Client: The target is an anti-sigma factor antagonist from Streptosporangiaceae: MAELHISTEPITSDAGDGGSSGSLGVVTVRGTLDFITHEAASELFDKAFAQYGPHLVMDLLGLDFLDSRATGLLVSCWKRALDEGGWLALVAVEKGAARALWITGLASHVPVFPTVEAALAAAPPRAPQ

The starting binder is a nanobody, numbered sequentially along its chain: QVQLQESGGGSVQPGGSLTLSCAASGYTPSIWAMGWFRQAPGKENEGVAAIVMNTGGTTYADSVKGRFTISRDNAKDTVYLRMNSLKPEDTAIYYCASGGFFGLERRYFRYWGQGTQVTVSS

Computed backbone of the complex, before any changes:
């Protein structure tokens, strides 16, 4: 049976000037992200946006499988983040379960980093609305 | 965490060519895209070209398209801007930038070099 596990953790900004705006969430995705699990994933991603949006890092290093239709869900999340004035990055490696990101060409448009640390270091400044 | 060092600026006659380079150092796993920006006196800072380091995807400002080429050397964490058919209006300080977004808007880039001067005059 294909299983999907998603958890979200906040990242607190450590701004010394007190100018921090908004929060950032790290969404950890493990198991199988495909047509069967994609609706459950969509609901959990919606909750992450409601709680931490629109600034998310999606950690896909723990995926076992990602199909091409589920890549579309990741694109929708990325577009939603941009539409809400935020930022979304993926954490994945080309020779891992998320290789579809490179095969579809998505890794040329959606930021992809090898680690959560690298994604957090690259995040653009979050300006007040 | 990322330091950027530009080189290759200088003076050239109209129609001439220059190649700028930018070497990245420090915490380079955080580099997804690099780009070039320029600021002429009395003008706004504008994006010139950008490249996604891991895929080679590029974008250019309309004003330089067909004349400028951005390229990368991942072994050296370095990007280049080959500038051909230079015009007086290309005179500016050119800045290298790096960040976690792809595009030509300044907000896309977190780390910046100190700039290198390009002057195009007869």

Consultant: Every structure and binding outcome here is predicted, not measured.

Client: The first trial combines P29Y, S30Y and Y111D. Binder Pro29 grazes target Phe113, Pro114 and Ala118, Ser30 rests on target Ala118, Ala121 and Ala122, and Tyr111 hydrogen-bonds to that Ala121's backbone. Is this an upgrade?

Consultant: No, a predicted downgrade, so the starting design remains our template, the best so far. No reliable pose emerges. Crowding at position 30 or losing the hydrogen bond could be responsible.

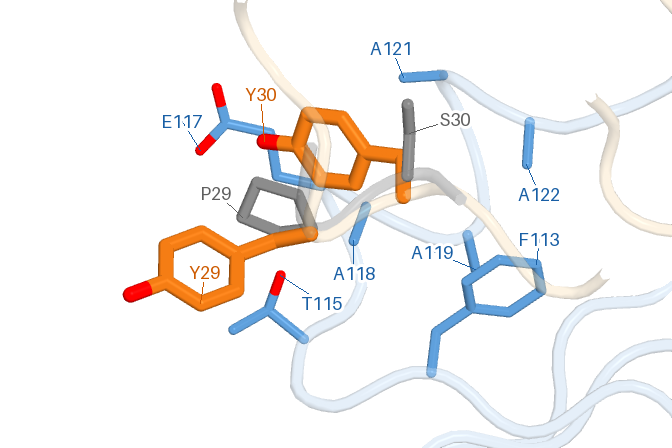
S30Y and P29Y near target Phe113, Ala118 and Ala121, with old side chains gray, new ones orange and target residues blue. Here and below, any dashes link polar atoms that lie close in one sampled model; the description keeps to bonds found in a majority of the models.

Client: Evaluate W32E with Y111V. Binder Trp32 lies against target Ser108 through Pro111 and Phe113, while Tyr111 bonds to target Ala121.

Consultant: The pair probably underperforms the template, and its placement is uncertain. Glutamate likely covers that surface poorly, and valine has no hydroxyl to offer the backbone.

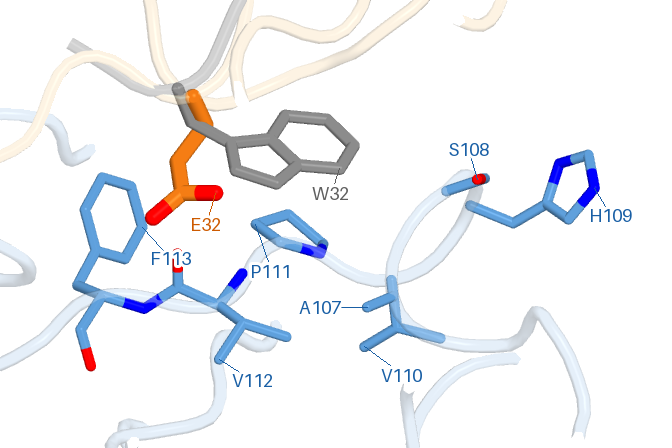
W32E beside target Ala107 through Phe113.

Client: In which direction does S30L alone push binding? The serine sits on target Ala118, Ala121 and Ala122.

Consultant: Downward, in the prediction, with no dependable pose. Alanines make a helix face that a partner can approach closely, so leucine may simply be too large.

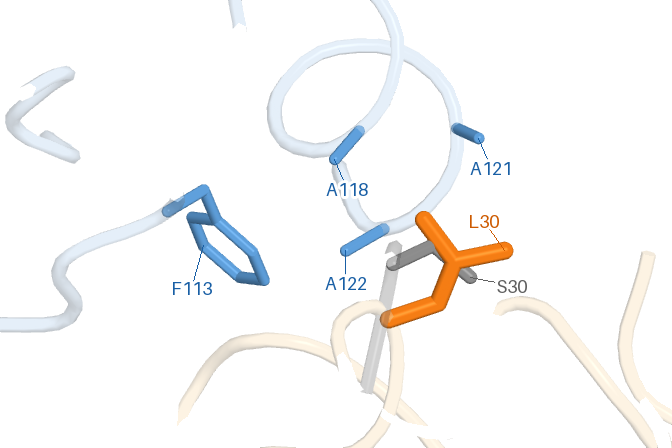
S30L facing target Ala118, Ala121 and Ala122.

Client: Are P29F, W32Y and G57Y together predicted to strengthen or weaken binding? Pro29 only brushes the target, Trp32 covers the patch around target Pro111, and Gly57 has no lasting contact.

Consultant: Predicted to strengthen it, making this the template. Binder Tyr32 hydrogen-bonds to the target backbone from Ala107 to Val110 and still lies against Pro111 and Phe113. Tyr57 reaches target Ser108 and His109, Phe29 stays peripheral, and binder Tyr111 loses its bond. The new tyrosines plausibly help by pairing ring surface with polarity, though no substitution is isolated.

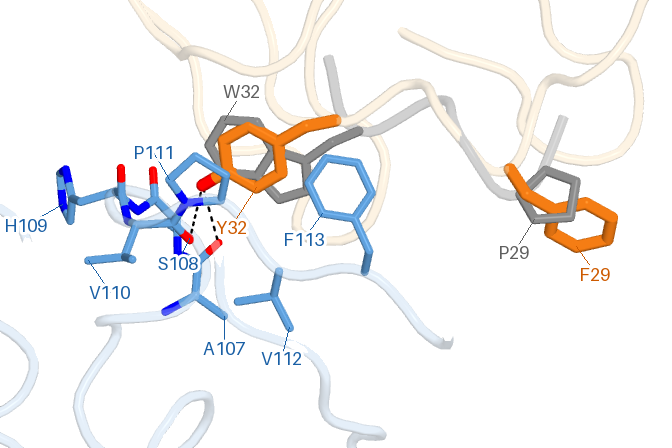
W32Y and P29F with target Ala107 through Phe113.

Client: Verdict on S30A with F102I? Ser30 now touches target Ala121 and Ala122, and Phe102 skims target Ser108.

Consultant: Predicted to be highly beneficial, and both carry forward. Ala30 rests on target Ala121 and Ile102 on target His109. Binder Phe101 trades target Trp87 for Trp78, binder Tyr108 takes up Trp87, and binder Arg107 bonds to target Gly85's backbone. Alanine may suit the nonpolar helix face while isoleucine lets the CDR3 loop resettle.

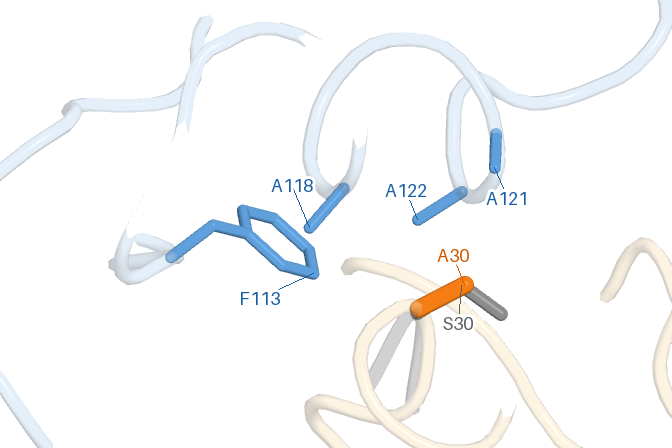
S30A against target Ala118, Ala121 and Ala122.

Client: In this template, Tyr111 again bonds to target Ala121's backbone. Is complex formation favoured or disfavoured by Y111L?

Consultant: Strongly disfavoured in the model, which finds no convincing pose. Leucine is hydrophobic but lacks the ring and hydroxyl, suggesting that tyrosine's reach and hydrogen bond matter.

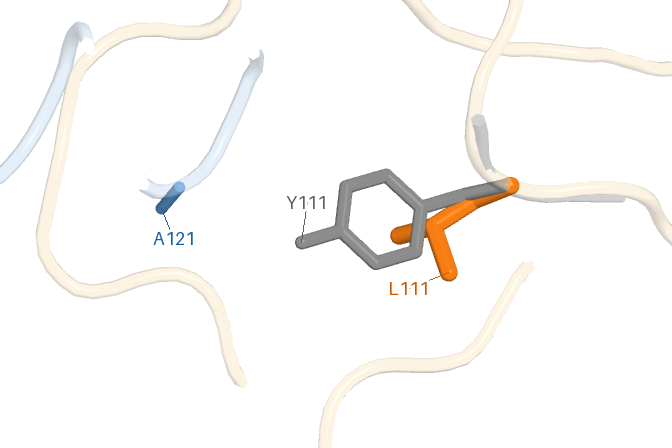
Y111L next to target Ala121.

Client: Is F29L with G100I an upgrade? Phe29 lightly touches target Phe113, Pro114 and Ala118, and Gly100's backbone hydrogen-bonds to target Trp87.

Consultant: No, a large predicted downgrade, without a trustworthy pose. A branched side chain at 100 could obstruct the backbone's close approach, although F29L may contribute.

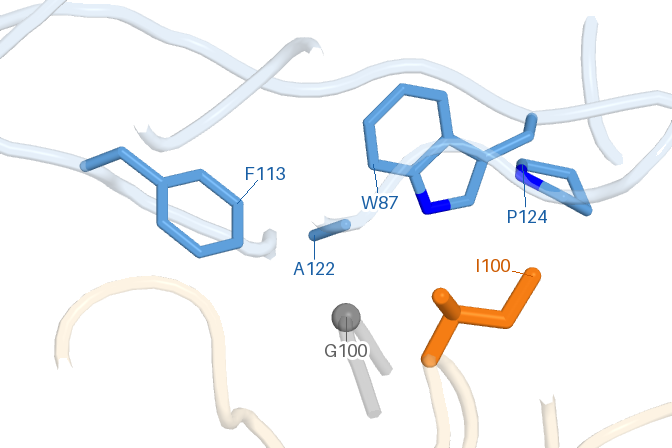
G100I among target Trp87, Phe113, Ala122 and Pro124.

Client: Evaluate A30T with Y57F. Ala30 contacts target Ala121, and Tyr57 leans on target Ser108 and His109.

Consultant: It probably underperforms the template by a wide margin, and cannot be placed reliably. Threonine may crowd the helix, while phenylalanine removes a hydroxyl beside polar target residues. Either could account for the loss.

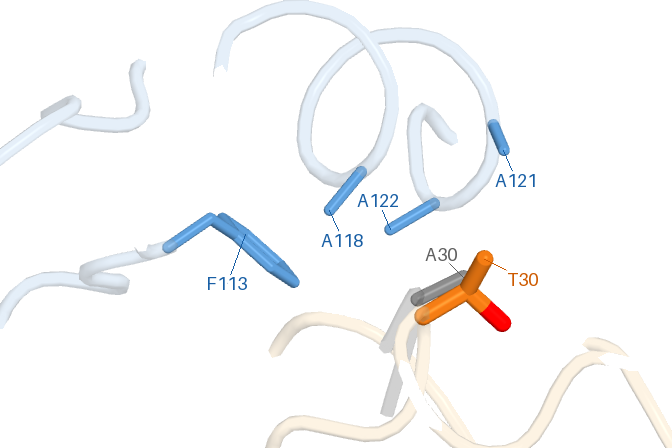
A30T near target Ala118, Ala121 and Ala122.

Client: In which direction does F29Y push binding? The phenylalanine just grazes target Phe113, Pro114 and Ala118.

Consultant: Nowhere; predicted binding stays about level, and the template is kept. Tyr29 settles on target Pro114, while binder Arg107 loses its bond to target Gly85. The two effects may cancel, or both may be minor.

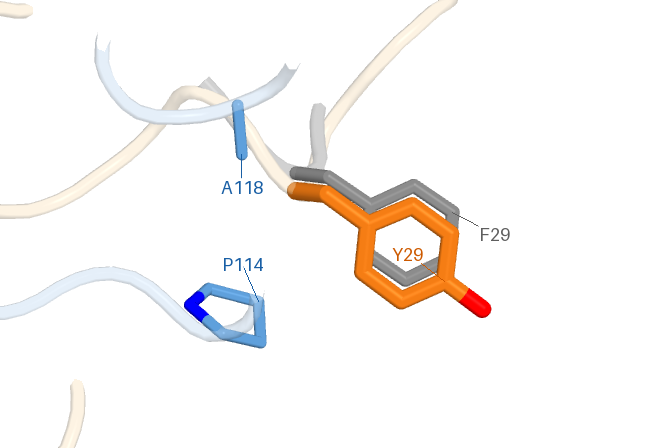
F29Y beside target Pro114 and Ala118.

Client: Ile31 makes only glancing contact with target Phe113. Is I31P predicted to strengthen or weaken binding?

Consultant: Predicted to weaken it greatly, leaving no credible pose. So faint a contact doesn't explain that. Proline restricts the backbone and removes its amide hydrogen, which may distort the CDR1 loop between binder Ala30 and Tyr32.

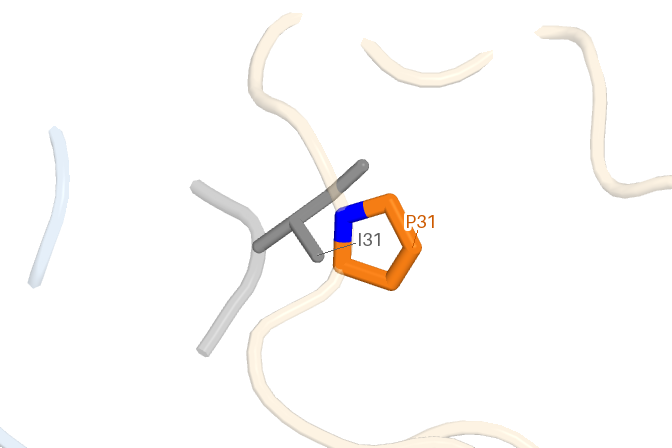
I31P, with no target residue close enough to be drawn.

Client: Verdict on Y27K, F101Y and R107I? Tyr27 lies on target Glu117, Ala118 and Ala121, Phe101 on target Trp78 and Leu82, and Arg107 bonds to target Gly85.

Consultant: Detrimental, as computed. Lys27 makes no stable contact, Tyr101 keeps the same partners, and Ile107 merely brushes target Pro124 and Pro125. Binder Phe29 picks up target Glu117 and Ala118, but Ile102 leaves target His109. Losing the ring at 27 is one plausible cause.

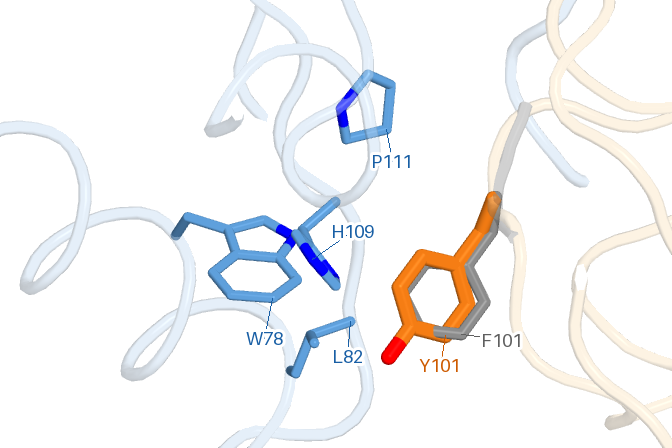
F101Y with target Trp78, Leu82, His109 and Pro111.

Client: Is complex formation favoured or disfavoured by Y27R alone, replacing that ring on target Glu117, Ala118 and Ala121?

Consultant: Heavily disfavoured, by prediction. Arg27 only skims target Asp17, Glu117 and Ala121. Phe29 gains target Ala118, and Ile102 again leaves target His109. Despite the nearby acids, this helix seems to prefer a flat ring to a flexible, positively charged side chain.

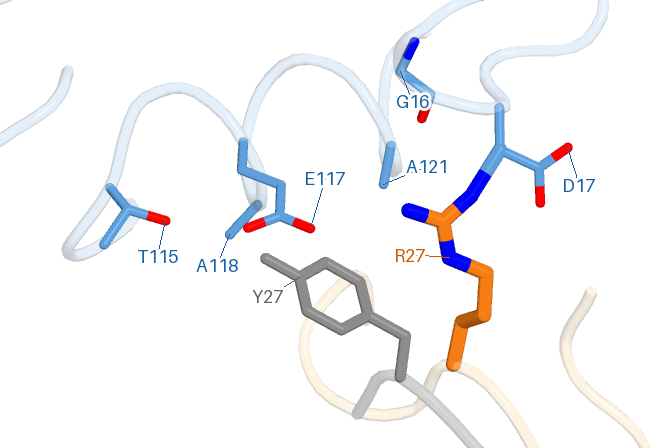
Y27R near target Asp17, Glu117, Ala118 and Ala121.

Client: Binder Tyr108 nestles against target Leu82, Trp87 and Pro124. Is Y108N an upgrade?

Consultant: No, a modelled downgrade. Asn108 has no steady partner, and Arg107's bond to target Gly85 goes. Tyr32 gains a bond to target Val110's backbone and Thr55 meets target Ala107, but that isn't enough. Asparagine is probably too short and polar for the hydrophobic patch.

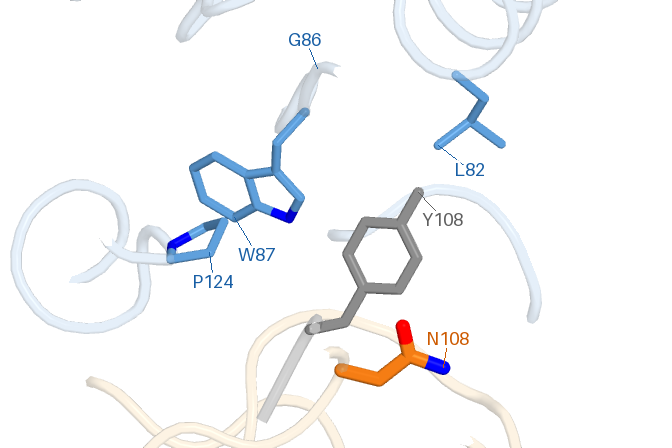
Y108N facing target Leu82, Trp87 and Pro124.

Client: Evaluate F101K, R106I and Y111W. Phe101 touches target Trp78 and Leu82, Arg106 has no regular contact, and Tyr111 bonds to target Ala121.

Consultant: This probably falls far short of the template. Only faint contacts form: Lys101 with target Leu82 and Pro111, Ile106 with target Ala127, and Trp111 with target Ala121 and Ala122. The same Tyr32 and Thr55 gains appear, but binder Arg107 and Tyr108 lose target Gly85 and Trp87, respectively. Given Y111L, removing Tyr111 is a likely contributor.

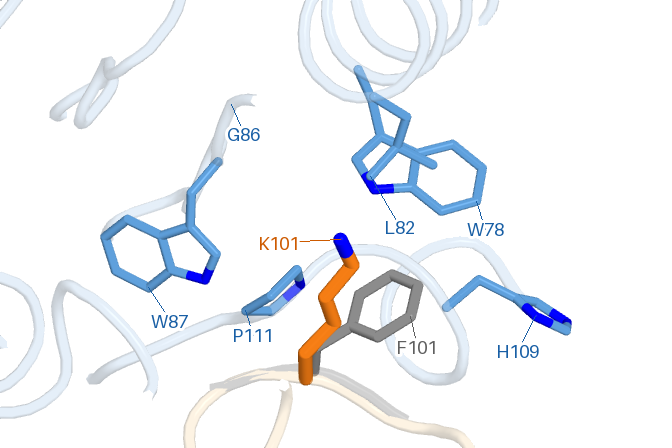
F101K among target Trp78, Leu82, Trp87 and Pro111.

Client: Which way do the reversions Y32W, Y57G and I102F push binding? Tyr32 bonds to the target backbone at Ala107, Ser108 and His109, Tyr57 touches the latter two, and Ile102 touches target His109.

Consultant: Downward, the model says. Trp32 covers the patch without those hydrogen bonds, and Gly57 and Phe102 lack steady contacts. Binder Val52 and Phe101 lose target Ser108 and Trp78, respectively, though Arg110 gains target Pro125. This suggests that engaging the target around Ser108 matters, without showing which residue matters most.

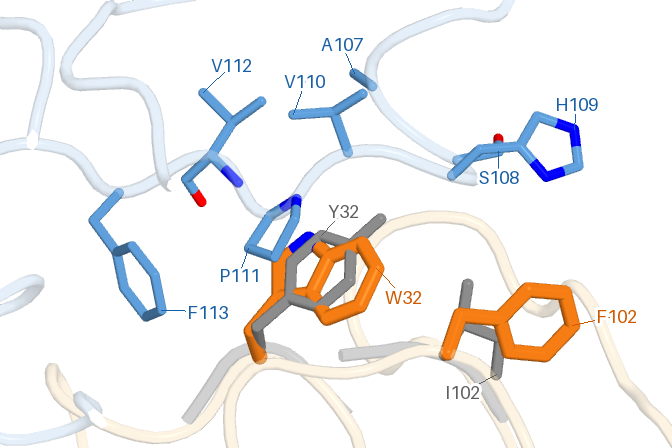
Y32W and I102F with target Ala107 through Phe113.

Client: Are A30K, Y32F and T55L predicted to strengthen or weaken binding? Ala30 sits on target Ala121, Tyr32 makes those backbone bonds, and Thr55 hydrogen-bonds to target Ser108.

Consultant: Predicted to weaken it sharply, with no settled pose. Two hydrogen-bonding hydroxyls disappear and a long, charged side chain enters a seemingly tight spot, so the blame can't be divided.

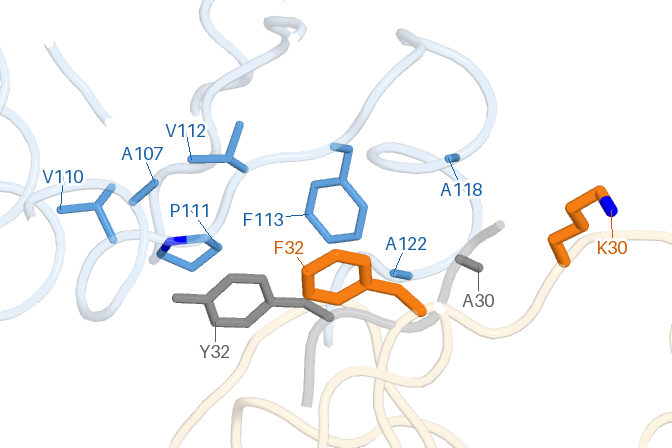
Y32F and A30K near target Ala107, Pro111, Phe113 and Ala122.

Client: Verdict on F101G? The phenylalanine rests on target Trp78 and Leu82.

Consultant: Highly beneficial in the prediction, and it becomes the template. Gly101 has no steady contact, and Ile102 leaves target His109. Tyr32 gains packing and a backbone bond at target Val110, and Thr55 meets target Ala107. Similar gains appear in poorer variants, so contacts don't fully explain this. Glycine may relieve crowding or allow a loop shape that larger residues resist.

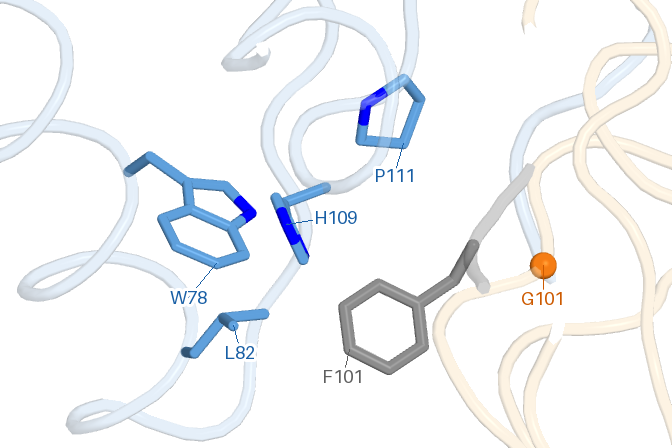
F101G beside target Trp78, Leu82, His109 and Pro111.

Client: Is complex formation favoured or disfavoured by Y57D with R110W? Tyr57 contacts target Ser108 and His109, while Arg110 bonds to target Ala123's backbone and lies along target Pro125.

Consultant: Strongly disfavoured, as modelled, and no reliable pose results. Aspartate gives up the ring's surface, and rigid tryptophan probably can't reproduce arginine's reach to the backbone. Either may be at fault.

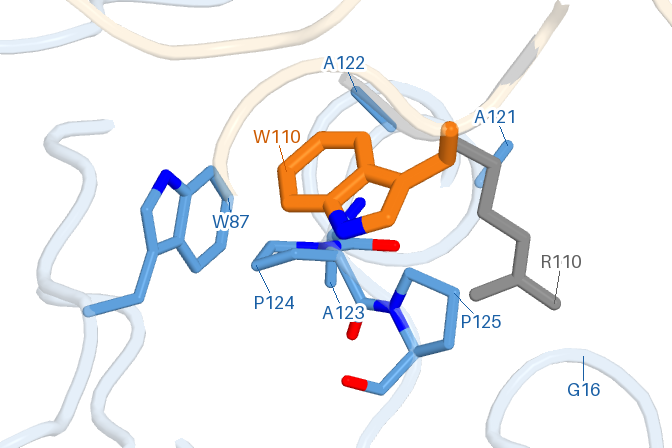
R110W near target Trp87, Ala123, Pro124 and Pro125.

Client: Which design comes out best?

Consultant: The one carrying P29F, S30A, W32Y, G57Y, F101G and F102I. It has a confidently modelled interface and is predicted to bind far better than the start.

Its sequence is: QVQLQESGGGSVQPGGSLTLSCAASGYTFAIYAMGWFRQAPGKENEGVAAIVMNTGYTTYADSVKGRFTISRDNAKDTVYLRMNSLKPEDTAIYYCASGGGIGLERRYFRYWGQGTQVTVSS

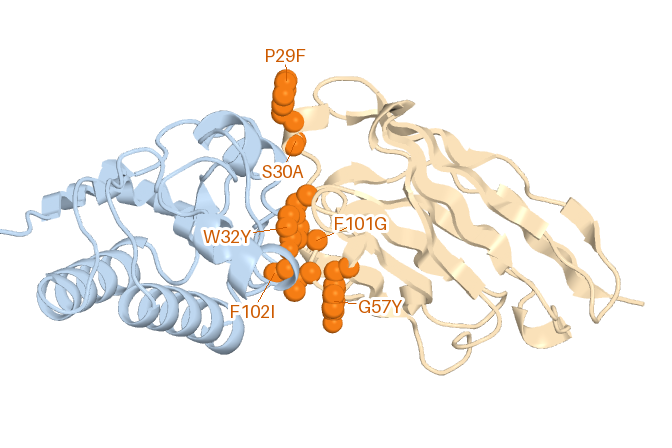
The whole final complex, with the target pale blue, the binder pale orange and side chains that differ from the start as orange spheres.

Client: What does this target want from a binder?

Consultant: The predictions favour hydrogen bonds to its exposed backbone. Binder Tyr32 serves target Ala107 through Val110, while binder Tyr111, Gly100 and Arg110 bond to target Ala121, Ala122 and Ala123, respectively. Gly100's backbone also bonds to target Trp87, Thr55 to target Ser108, and Asn54 to target Trp102.

Around those bonds, they favour aromatic rings: Tyr27 on the target's alanine-rich helix, Tyr57 on target Ser108 and His109, and Tyr108 on target Leu82 and Trp87. Binder position 29 accepts phenylalanine or tyrosine, and Ile102 fits against target Pro111. Elsewhere small residues do best, with alanine at 30 and glycine at 101.

In the binder, the predictions argue against bulk at 30, proline at 31, positive charge at 27, and giving up the tyrosines at 108 or 111. Replacing Tyr32, Thr55, Tyr57, Gly100 or Arg110 also looks risky, although that evidence comes only from combined substitutions.